User: Here are a 78-residue minibinder and its target, the CRISPR protein Csm2 from Bacillota, possibly just one domain of it.

Target: MKLTKDNYVKLAEKAILDLKGRKDKRGRDIKIVTTSKIRNLLAMAADIYNEVINSQSEVLSEEIKGQINYMKIRFVYESGREATVKNLVEQADILTHIDEIGDSREQYILFNRYMEALVAYRKFYVEHDE

Starting design: SSDLSAEETARRLFKEFGLDEAFERFRRSGGSSDARDEVNAKIAKLLDSIESEYARNPDQSRAYFDAFLDLIASYRSQ

Predicted starting complex, target first:
């Protein structure tokens, strides 16, 4: 489902609750990505966000779109390095939500908001930040 | 001159939107559907307000978000 102003908070909450409810093959709760790690992922989005918010056009420049494509590669790379990041990226459908940005300034802002909401709900629902 | 810190501003907004009481109702209710909806709505309003309040200084929005996360943790542990 595409991110909207009306759904992104609920989708972020659902993603974190679904992660929290997952079990490994021994029936134990899976390890949840740390707040520090999610914040590193958010930092990539936030750096582009600073350029997007200063943009005067609702159509994103080729330079910003290139930065978004590079960010997607970084999410894929971090997912390959850490199972906890992979689980978050899959559960929150992050790669799909990056793709749906296209050239839309408003959609990029929603994506950045979604990442912020994921961090907030991780912090609220998951007691230990190992 | 006005020099409210990101922490003081985040705490003020957190209270103004009633998010502290919403988290308390959520905790006391054991996570009821109604309390969850209230927390969700107030988080969305806070995120919108942080952006609007600091639109003239994008670097400050990161500091406010960090302060907001610390407040969330403090209410969870209470």
């Amino acid at each position: 489902m595409k991110l909207t102003k009306d759904n992104y908070v609920k989708l972020a909450e659902k993603a974190i609750l679904d992660l929290k409810g997952r079990k490994d093959k021994r029936g134990r709760d899976i390890k949840i990505v740390t707040t520090s790690k999610i914040r590193n992922l958010l930092a990539m989005a936030a750096d582009i966000y600073n350029e997007v918010i200063n943009s005067q056009s609702e159509v994103l420049s080729e330079e910003i779109k290139g930065q978004i494509n590079y960010m997607k590669i970084r999410f894929v790379y971090e997912s390959g390095r850490e199972a906890t990041v992979k689980n978050l990226v899959e559960q929150a459908d992050i790669l799909t939500h990056i793709d749906e940005i296209g050239d839309s300034r408003e959609q990029y802002i929603l994506f950045n908001r979604y990442m912020e909401a994921l961090v907030a709900y991780r912090k609220f629902y998951v007691e230990h930040d190992e | 001159s006005s020099d409210l810190s990101a922490e003081e501003t985040a705490r003020r907004l957190f209270k103004e939107f009633g998010l502290d009481e919403a988290f308390e109702r959520f905790r006391r209710s054991g996570g009821s559907s109604d309390a969850r909806d209230e927390v969700n709505a107030k988080i969305a309003k806070l995120l919108d307000s942080i952006e609007s309040e600091y639109a003239r200084n994008p670097d400050q929005s990161r500091a406010y978000f960090d302060a907001f996360l610390d407040l969330i943790a403090s209410y969870r542990s209470q």

How does the binder sit?

Reply: It presents three helices to a mostly helical surface. From helix 2, F23 and F26 rest on target F124. Along helix 3, R36 and N40 engage target E13, I43 lies against Y121, and E51 reaches Y49 and R113. Helix 4 sets F65, L69 and I72 against the target stretch from E116 to F124, while its R62 and D66 pair with target D47 and R39. All structures and binding effects here are computed predictions, not laboratory measurements.

User: Does the R36T mutant retain less affinity than the starting design?

Reply: Yes, it is predicted to retain less. R36, on helix 3, lies against target E13 and forms a salt bridge with it. Threonine is short and neutral, so it probably cannot replace that pairing, and the mutant has no reliable docked position.

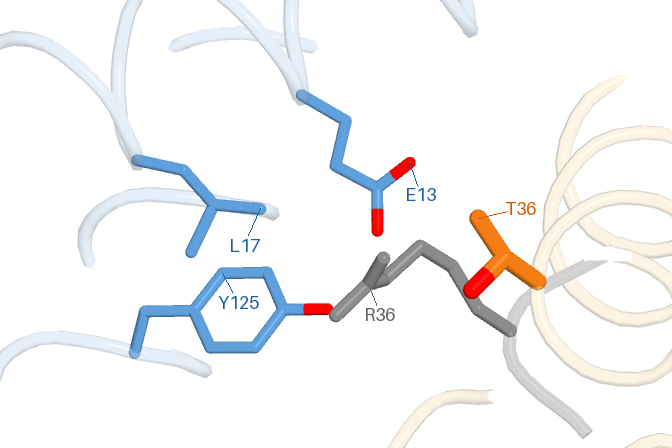
R36T near target E13, L17 and Y125, with the old side chain gray, the new one orange and target residues blue. Dashes in these pictures mark polar contacts in a single prediction; some don't hold up in repeat predictions, and the text doesn't count them.

User: Gain, loss or no change from R36F?

Reply: A large predicted loss, again with uncertain placement. Phenylalanine restores bulk but offers no positive charge to target E13, which suggests that size alone is not enough here.

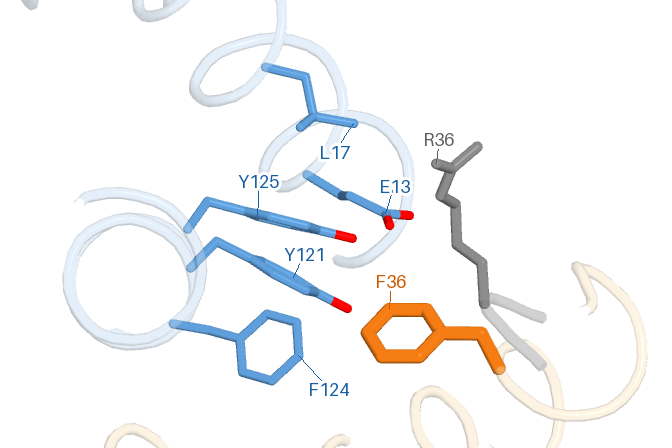
R36F with target E13, L17, Y121, F124 and Y125.

User: Is L69D likely to hurt the interaction?

Reply: Yes, it likely does. L69, on helix 4, nestles against target R39, V119 and A120. Aspartate would bring a charge that prefers water into a largely nonpolar patch. That is an inference, since the model cannot place this mutant with confidence.

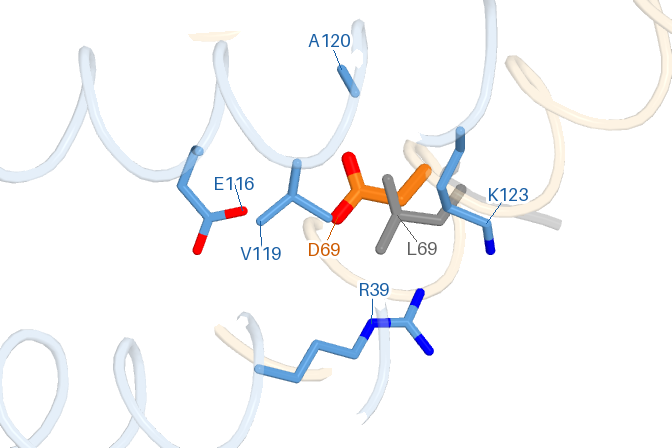
L69D among target R39, E116, V119, A120 and K123.

User: In the model, does D66Y/F68L tighten or loosen the complex?

Reply: It loosens the modelled complex and leaves the docking unclear. Both edits are on helix 4. Tyrosine gives up the charge that D66 pairs with target R39, and leucine shrinks a side chain that only grazes target A120. Either could be responsible.

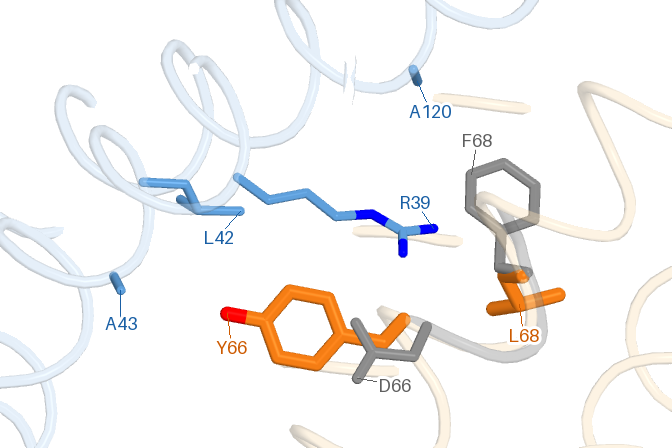
D66Y/F68L with target R39, L42, A43 and A120.

User: Does the I72D mutant retain less affinity?

Reply: Yes, far less in the prediction, and no dependable pose emerges. I72, on helix 4, fits against target A120, K123 and F124. Even with that lysine nearby, a short acid seems a poor substitute for a branched hydrocarbon covering an alanine and an aromatic ring.

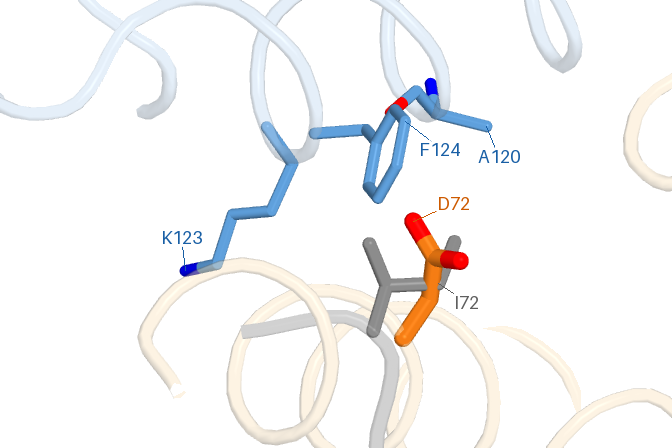
I72D laid onto the earlier design's pose, beside target A120, K123 and F124.

User: Gain, loss or no change from L4E?

Reply: A predicted gain, so this mutant replaces the starting design as the running best. Position 4 is in a loop near the binder's N-terminus, and neither residue makes lasting contact with the target. Glutamate generally tolerates water better than leucine, but the contacts do not explain the gain.

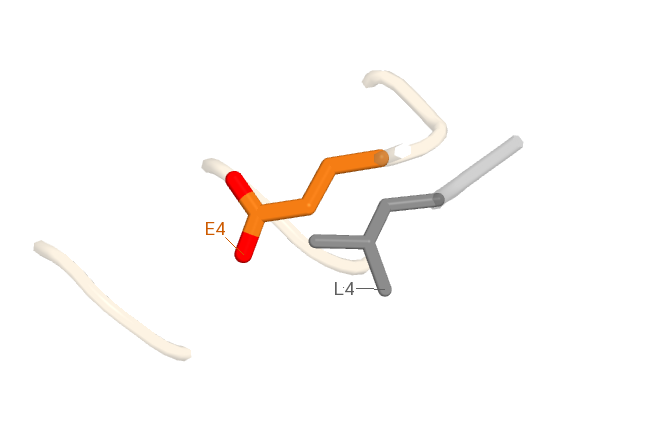
L4E, with no target residue close enough to draw.

User: Is Q78R likely to hurt the interaction?

Reply: No, it probably stays about the same. Q78, at the binder's tail, just brushes target E127, and arginine finds no steady partner despite that nearby acid. Binder R76 adds a hydrogen bond to the backbone of target F124, without evident benefit. The running best keeps Q78.

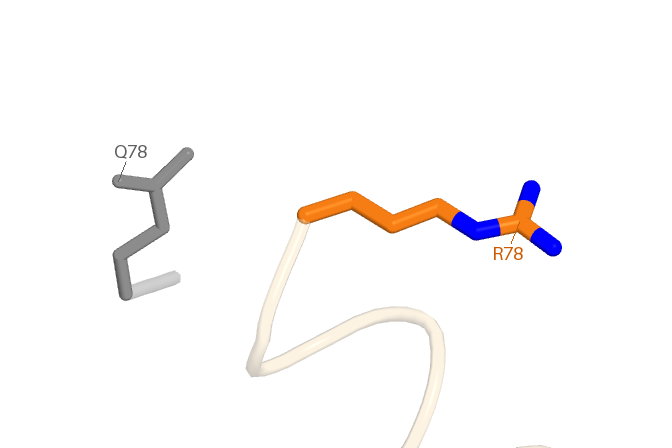
Q78R, with the old binder laid onto the new pose and no target residue close enough to draw.

User: Does R62I tighten or loosen the modelled complex?

Reply: It loosens it in the model. In the running best, R62 on helix 4 sits near the like charge of target R39, whereas isoleucine hardly reaches R39. Removing a repulsion might be expected to help, so these contacts leave the loss unexplained. R62 stays.

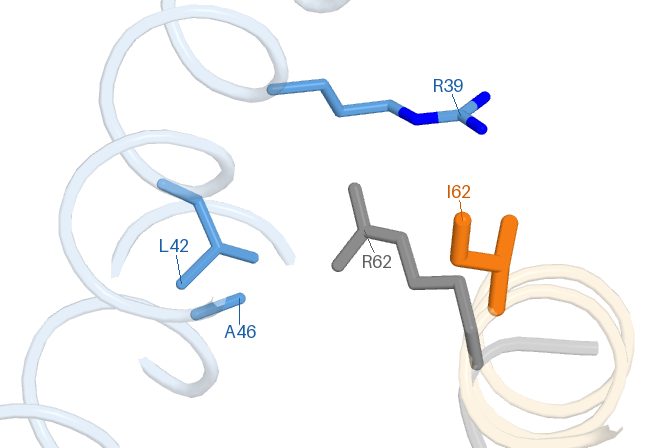
R62I near target R39, L42 and A46.

User: Does the F65Y mutant retain less affinity than the running best?

Reply: Yes, it is computed to retain less. F65, on helix 4, presses against target L42, E116 and V119. Tyrosine keeps L42 and E116 and hydrogen-bonds to the E116 backbone, but loses V119. The new bond apparently does not repay the lost nonpolar packing.

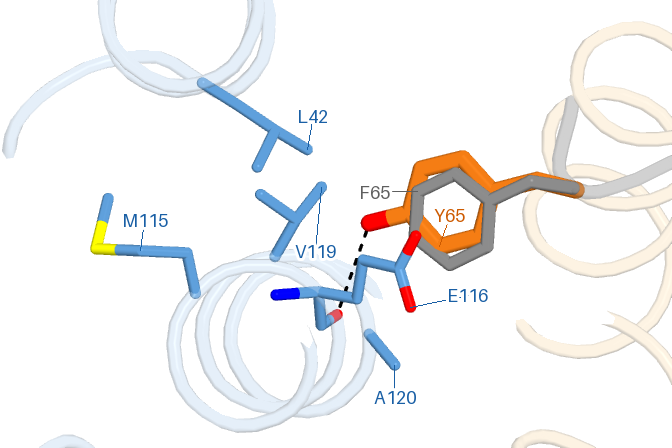
F65Y among target L42, M115, E116, V119 and A120.

User: Gain, loss or no change from L69F/A73S?

Reply: A large predicted loss, with no trustworthy pose. On helix 4 of the running best, L69 meets target V119, A120 and K123, and A73 also touches K123. Phenylalanine may crowd that space, and serine is less favorable in a helix than alanine, but their effects cannot be separated.

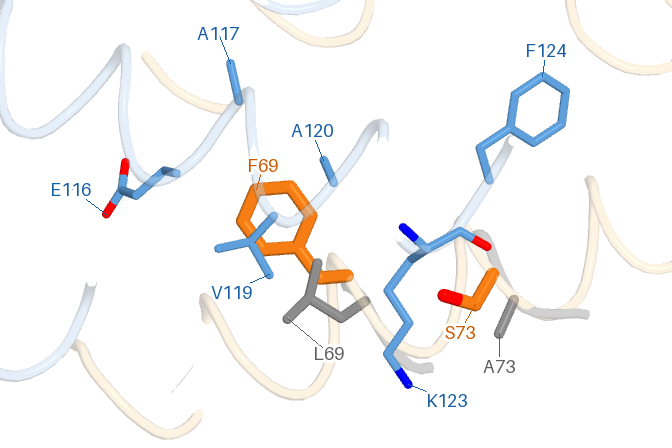
L69F/A73S laid onto the earlier design's pose, near target V119, A120, K123 and F124.

User: Is A44L likely to hurt the interaction?

Reply: Yes, it likely hurts a great deal. A44, on helix 3, sits directly against target V9. The mutant's placement is uncertain, but a plausible reading is that the helix approaches too closely here to fit anything as large as leucine.

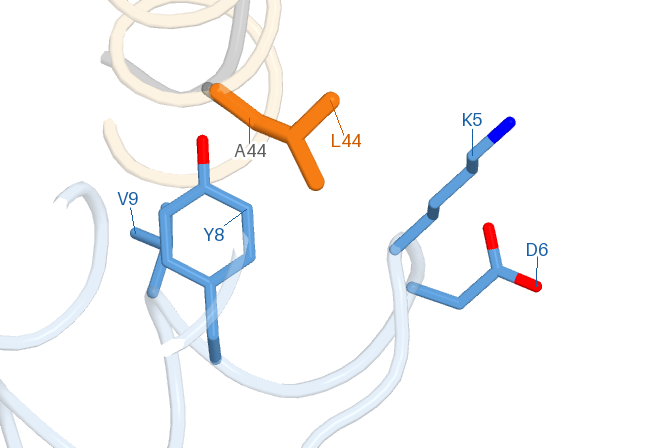
A44L beside target K5, D6, Y8 and V9.

User: In the model, does F26R tighten or loosen the complex?

Reply: It tightens the modelled complex greatly and joins L4E in the running best. F26, on helix 2, rests on target F124 and Y125. Arginine still lies along F124 but now hydrogen-bonds to Y125, so a long chain with a polar tip seems to suit this spot.

Elsewhere, binder N40, A44 and L69 gain packing against target Y121, Y8 and R39, respectively. Binder L47 leaves target A117, and R36 loses its packing on E13 while keeping the salt bridge.

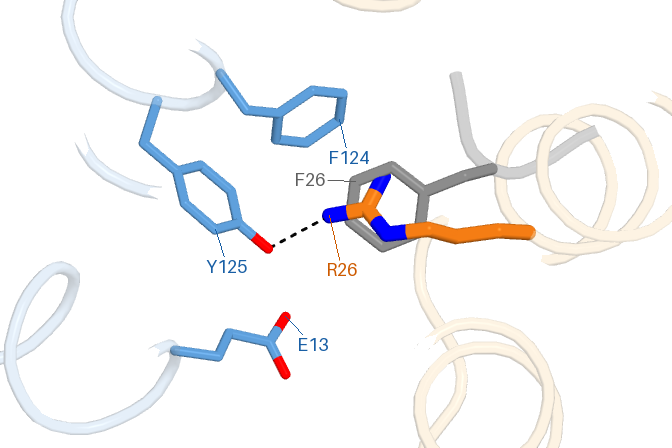
F26R with target E13, F124 and Y125.

User: Does the R36S mutant retain less affinity than this running best?

Reply: Yes, far less by prediction. Serine scarcely reaches target E13, and the salt bridge disappears. Binder N40 also loses its packing on target Y121, and R76 its bond to the F124 backbone. Threonine, phenylalanine and serine all lack arginine's charge, the likeliest common cause of their losses.

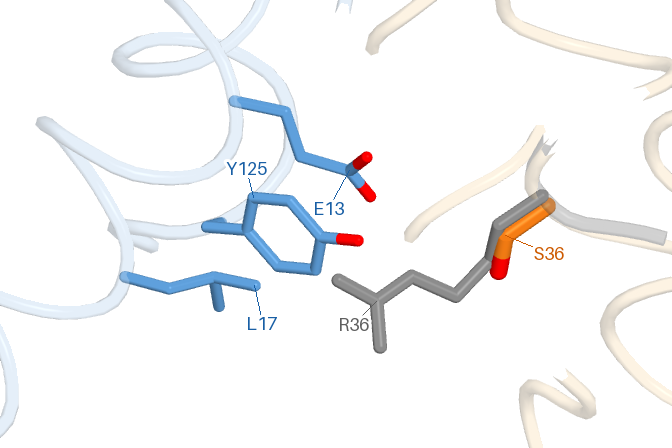
R36S near target E13, L17 and Y125.

User: Gain, loss or no change from N40V/A73W?

Reply: A large computed loss, and the docking becomes unreliable. N40, on helix 3, touches target V9 and Y121 and hydrogen-bonds to E13 and Y121. Valine's side chain cannot make those bonds. On helix 4, tryptophan adds considerable bulk where A73 meets target K123. Either edit, or both, could be the cause.

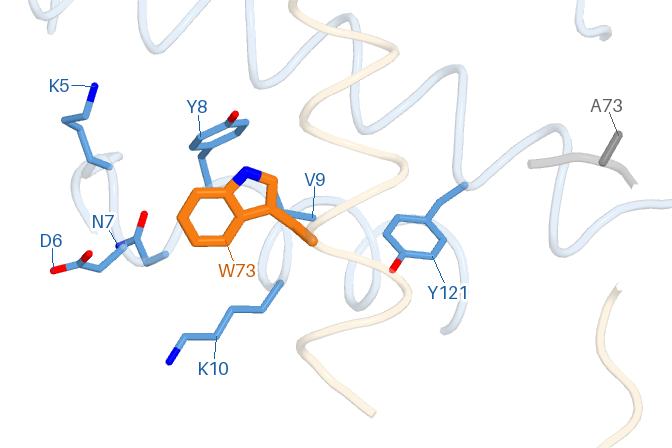
A73W laid onto the earlier design's pose, with target residues including Y8, V9, K10 and Y121.

User: Is F23Y likely to hurt the interaction?

Reply: Yes, it likely hurts badly. Both rings on helix 2 contact target F124, so the local contact does not explain it. However, binder N40 and L69 lose packing against target Y121 and R39, and R76 loses its bond to the F124 backbone. The added hydroxyl may shift how the binder sits.

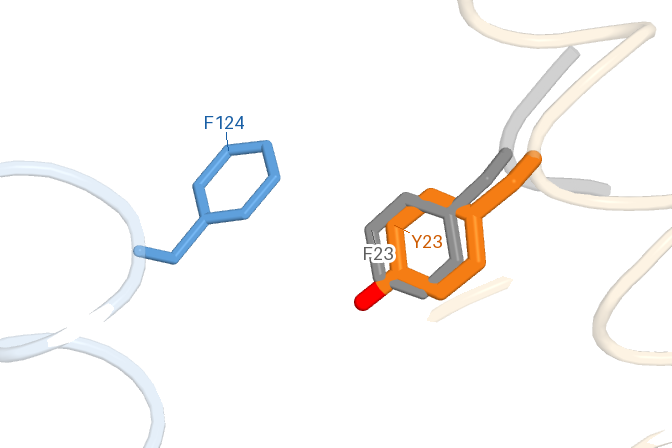
F23Y beside target F124.

User: Does Y75K tighten or loosen the modelled complex?

Reply: It tightens the modelled complex, and the running best takes on K75. Tyrosine and lysine alike only skim target F124 from the end of helix 4. Farther away, binder Y54 gains contact with target Y49. Any benefit may be indirect, as the contacts at position 75 do not account for it.

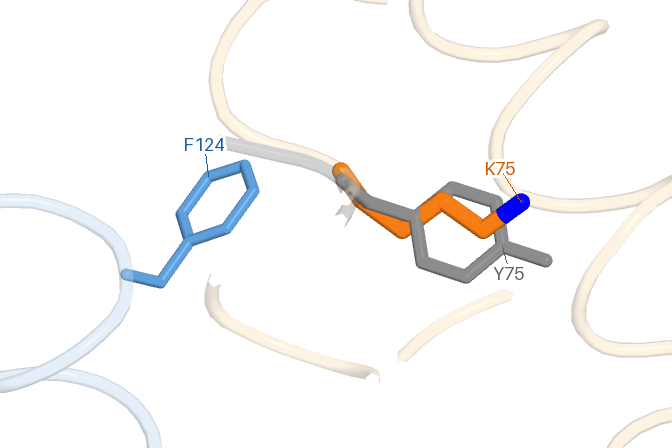
Y75K beside target F124.

User: Does the L46V/E51H mutant retain less affinity than the running best?

Reply: No, it is predicted to hold more, and both helix 3 edits carry forward. Position 46 has no stable target contact either way. E51 touches and hydrogen-bonds to target Y49 and pairs with R113. Histidine gives up that salt bridge, but hydrogen-bonds to Y49 and E116 and lies against Y49, R113 and E116.

Binder I72 also gains contact with target A120, while Y54 and A73 ease off target Y49 and K123. A ring that both packs and bonds plausibly suits this mixed patch, though neither edit is tested alone.

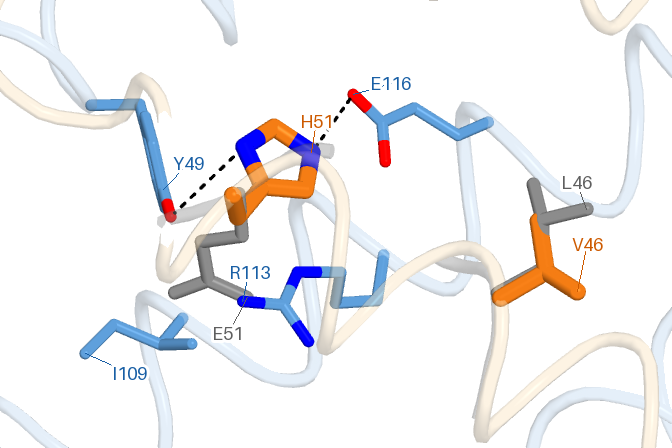
L46V/E51H with target Y49, I109, R113 and E116.

User: Gain, loss or no change from F23W?

Reply: Essentially no predicted change, so F23 stays. Tryptophan keeps the contact with target F124, and binder R76 gains one there too. Since this larger ring is tolerated, the loss with tyrosine probably concerns its hydroxyl more than its size.

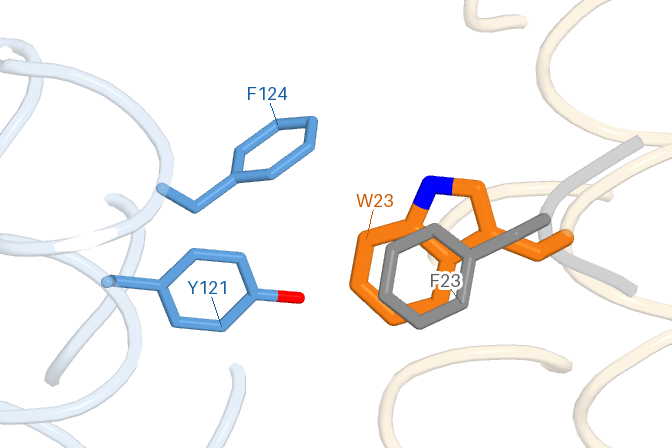
F23W near target Y121 and F124.

User: Is A73E likely to hurt the interaction?

Reply: No, it probably stays much the same. A73 now makes only glancing contact with target K123. Glutamate lies against that lysine and forms a salt bridge, and binder R76 gains packing on target F124. The new pairing may only offset the cost of shedding water and fixing flexible side chains. A73 stays.

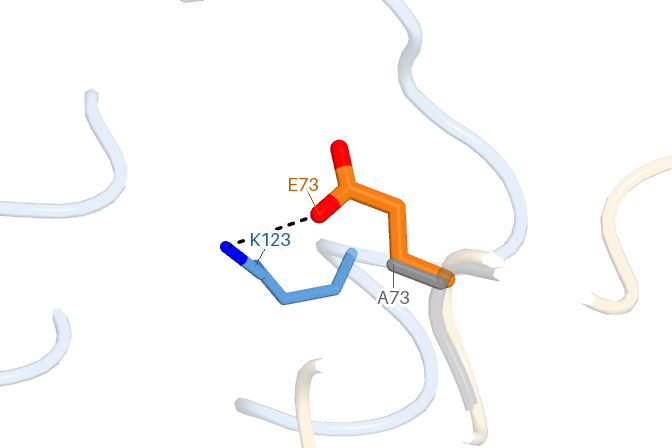
A73E beside target K123.

User: Which design is best overall?

Reply: The one carrying L4E/F26R/L46V/E51H/Y75K. It is predicted to bind far better than the start, with a confidently modelled interface.

Final design: SSDESAEETARRLFKEFGLDEAFERRRRSGGSSDARDEVNAKIAKVLDSIHSEYARNPDQSRAYFDAFLDLIASKRSQ

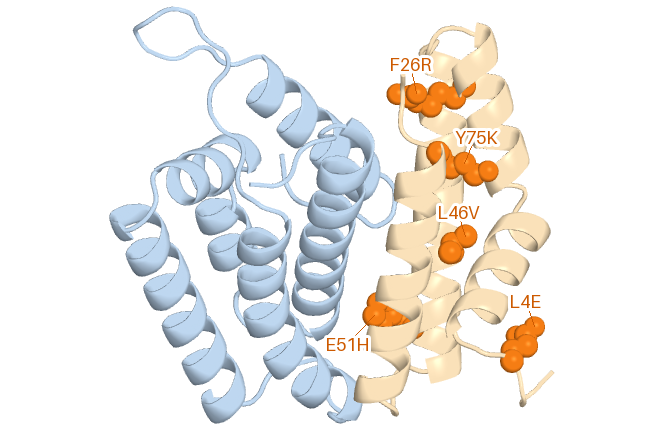
The whole final complex, with the target pale blue, the binder pale orange and side chains that differ from the start as orange spheres.

User: What does this target want from a binder?

Reply: The predictions favor nonpolar packing flanked by well-placed polar side chains. On helix 4, binder F65, L69 and I72 cover target L42, V119, A120 and F124. On helix 2, phenylalanine or tryptophan at binder position 23 meets F124 as well.

Around target E13, they favor arginine at binder positions 36 and 26. In the final model both form salt bridges with it, and R26 also bonds to target Y125. Binder N40 bonds to E13 and Y121, and position 44 appears to need a small residue near target Y8 and V9. Binder H51 suits target Y49, R113 and E116, and D66 pairs with target R39, although positions 40, 51 and 66 are only tested alongside other edits. E4 and K75 are favored for reasons the contacts leave open.

The predictions argue against aspartate at binder positions 69 and 72, tyrosine at 23 and 65, leucine at 44, isoleucine at 62 and losing the charge at 36. An extra hydrogen bond or salt bridge does not by itself promise tighter predicted binding.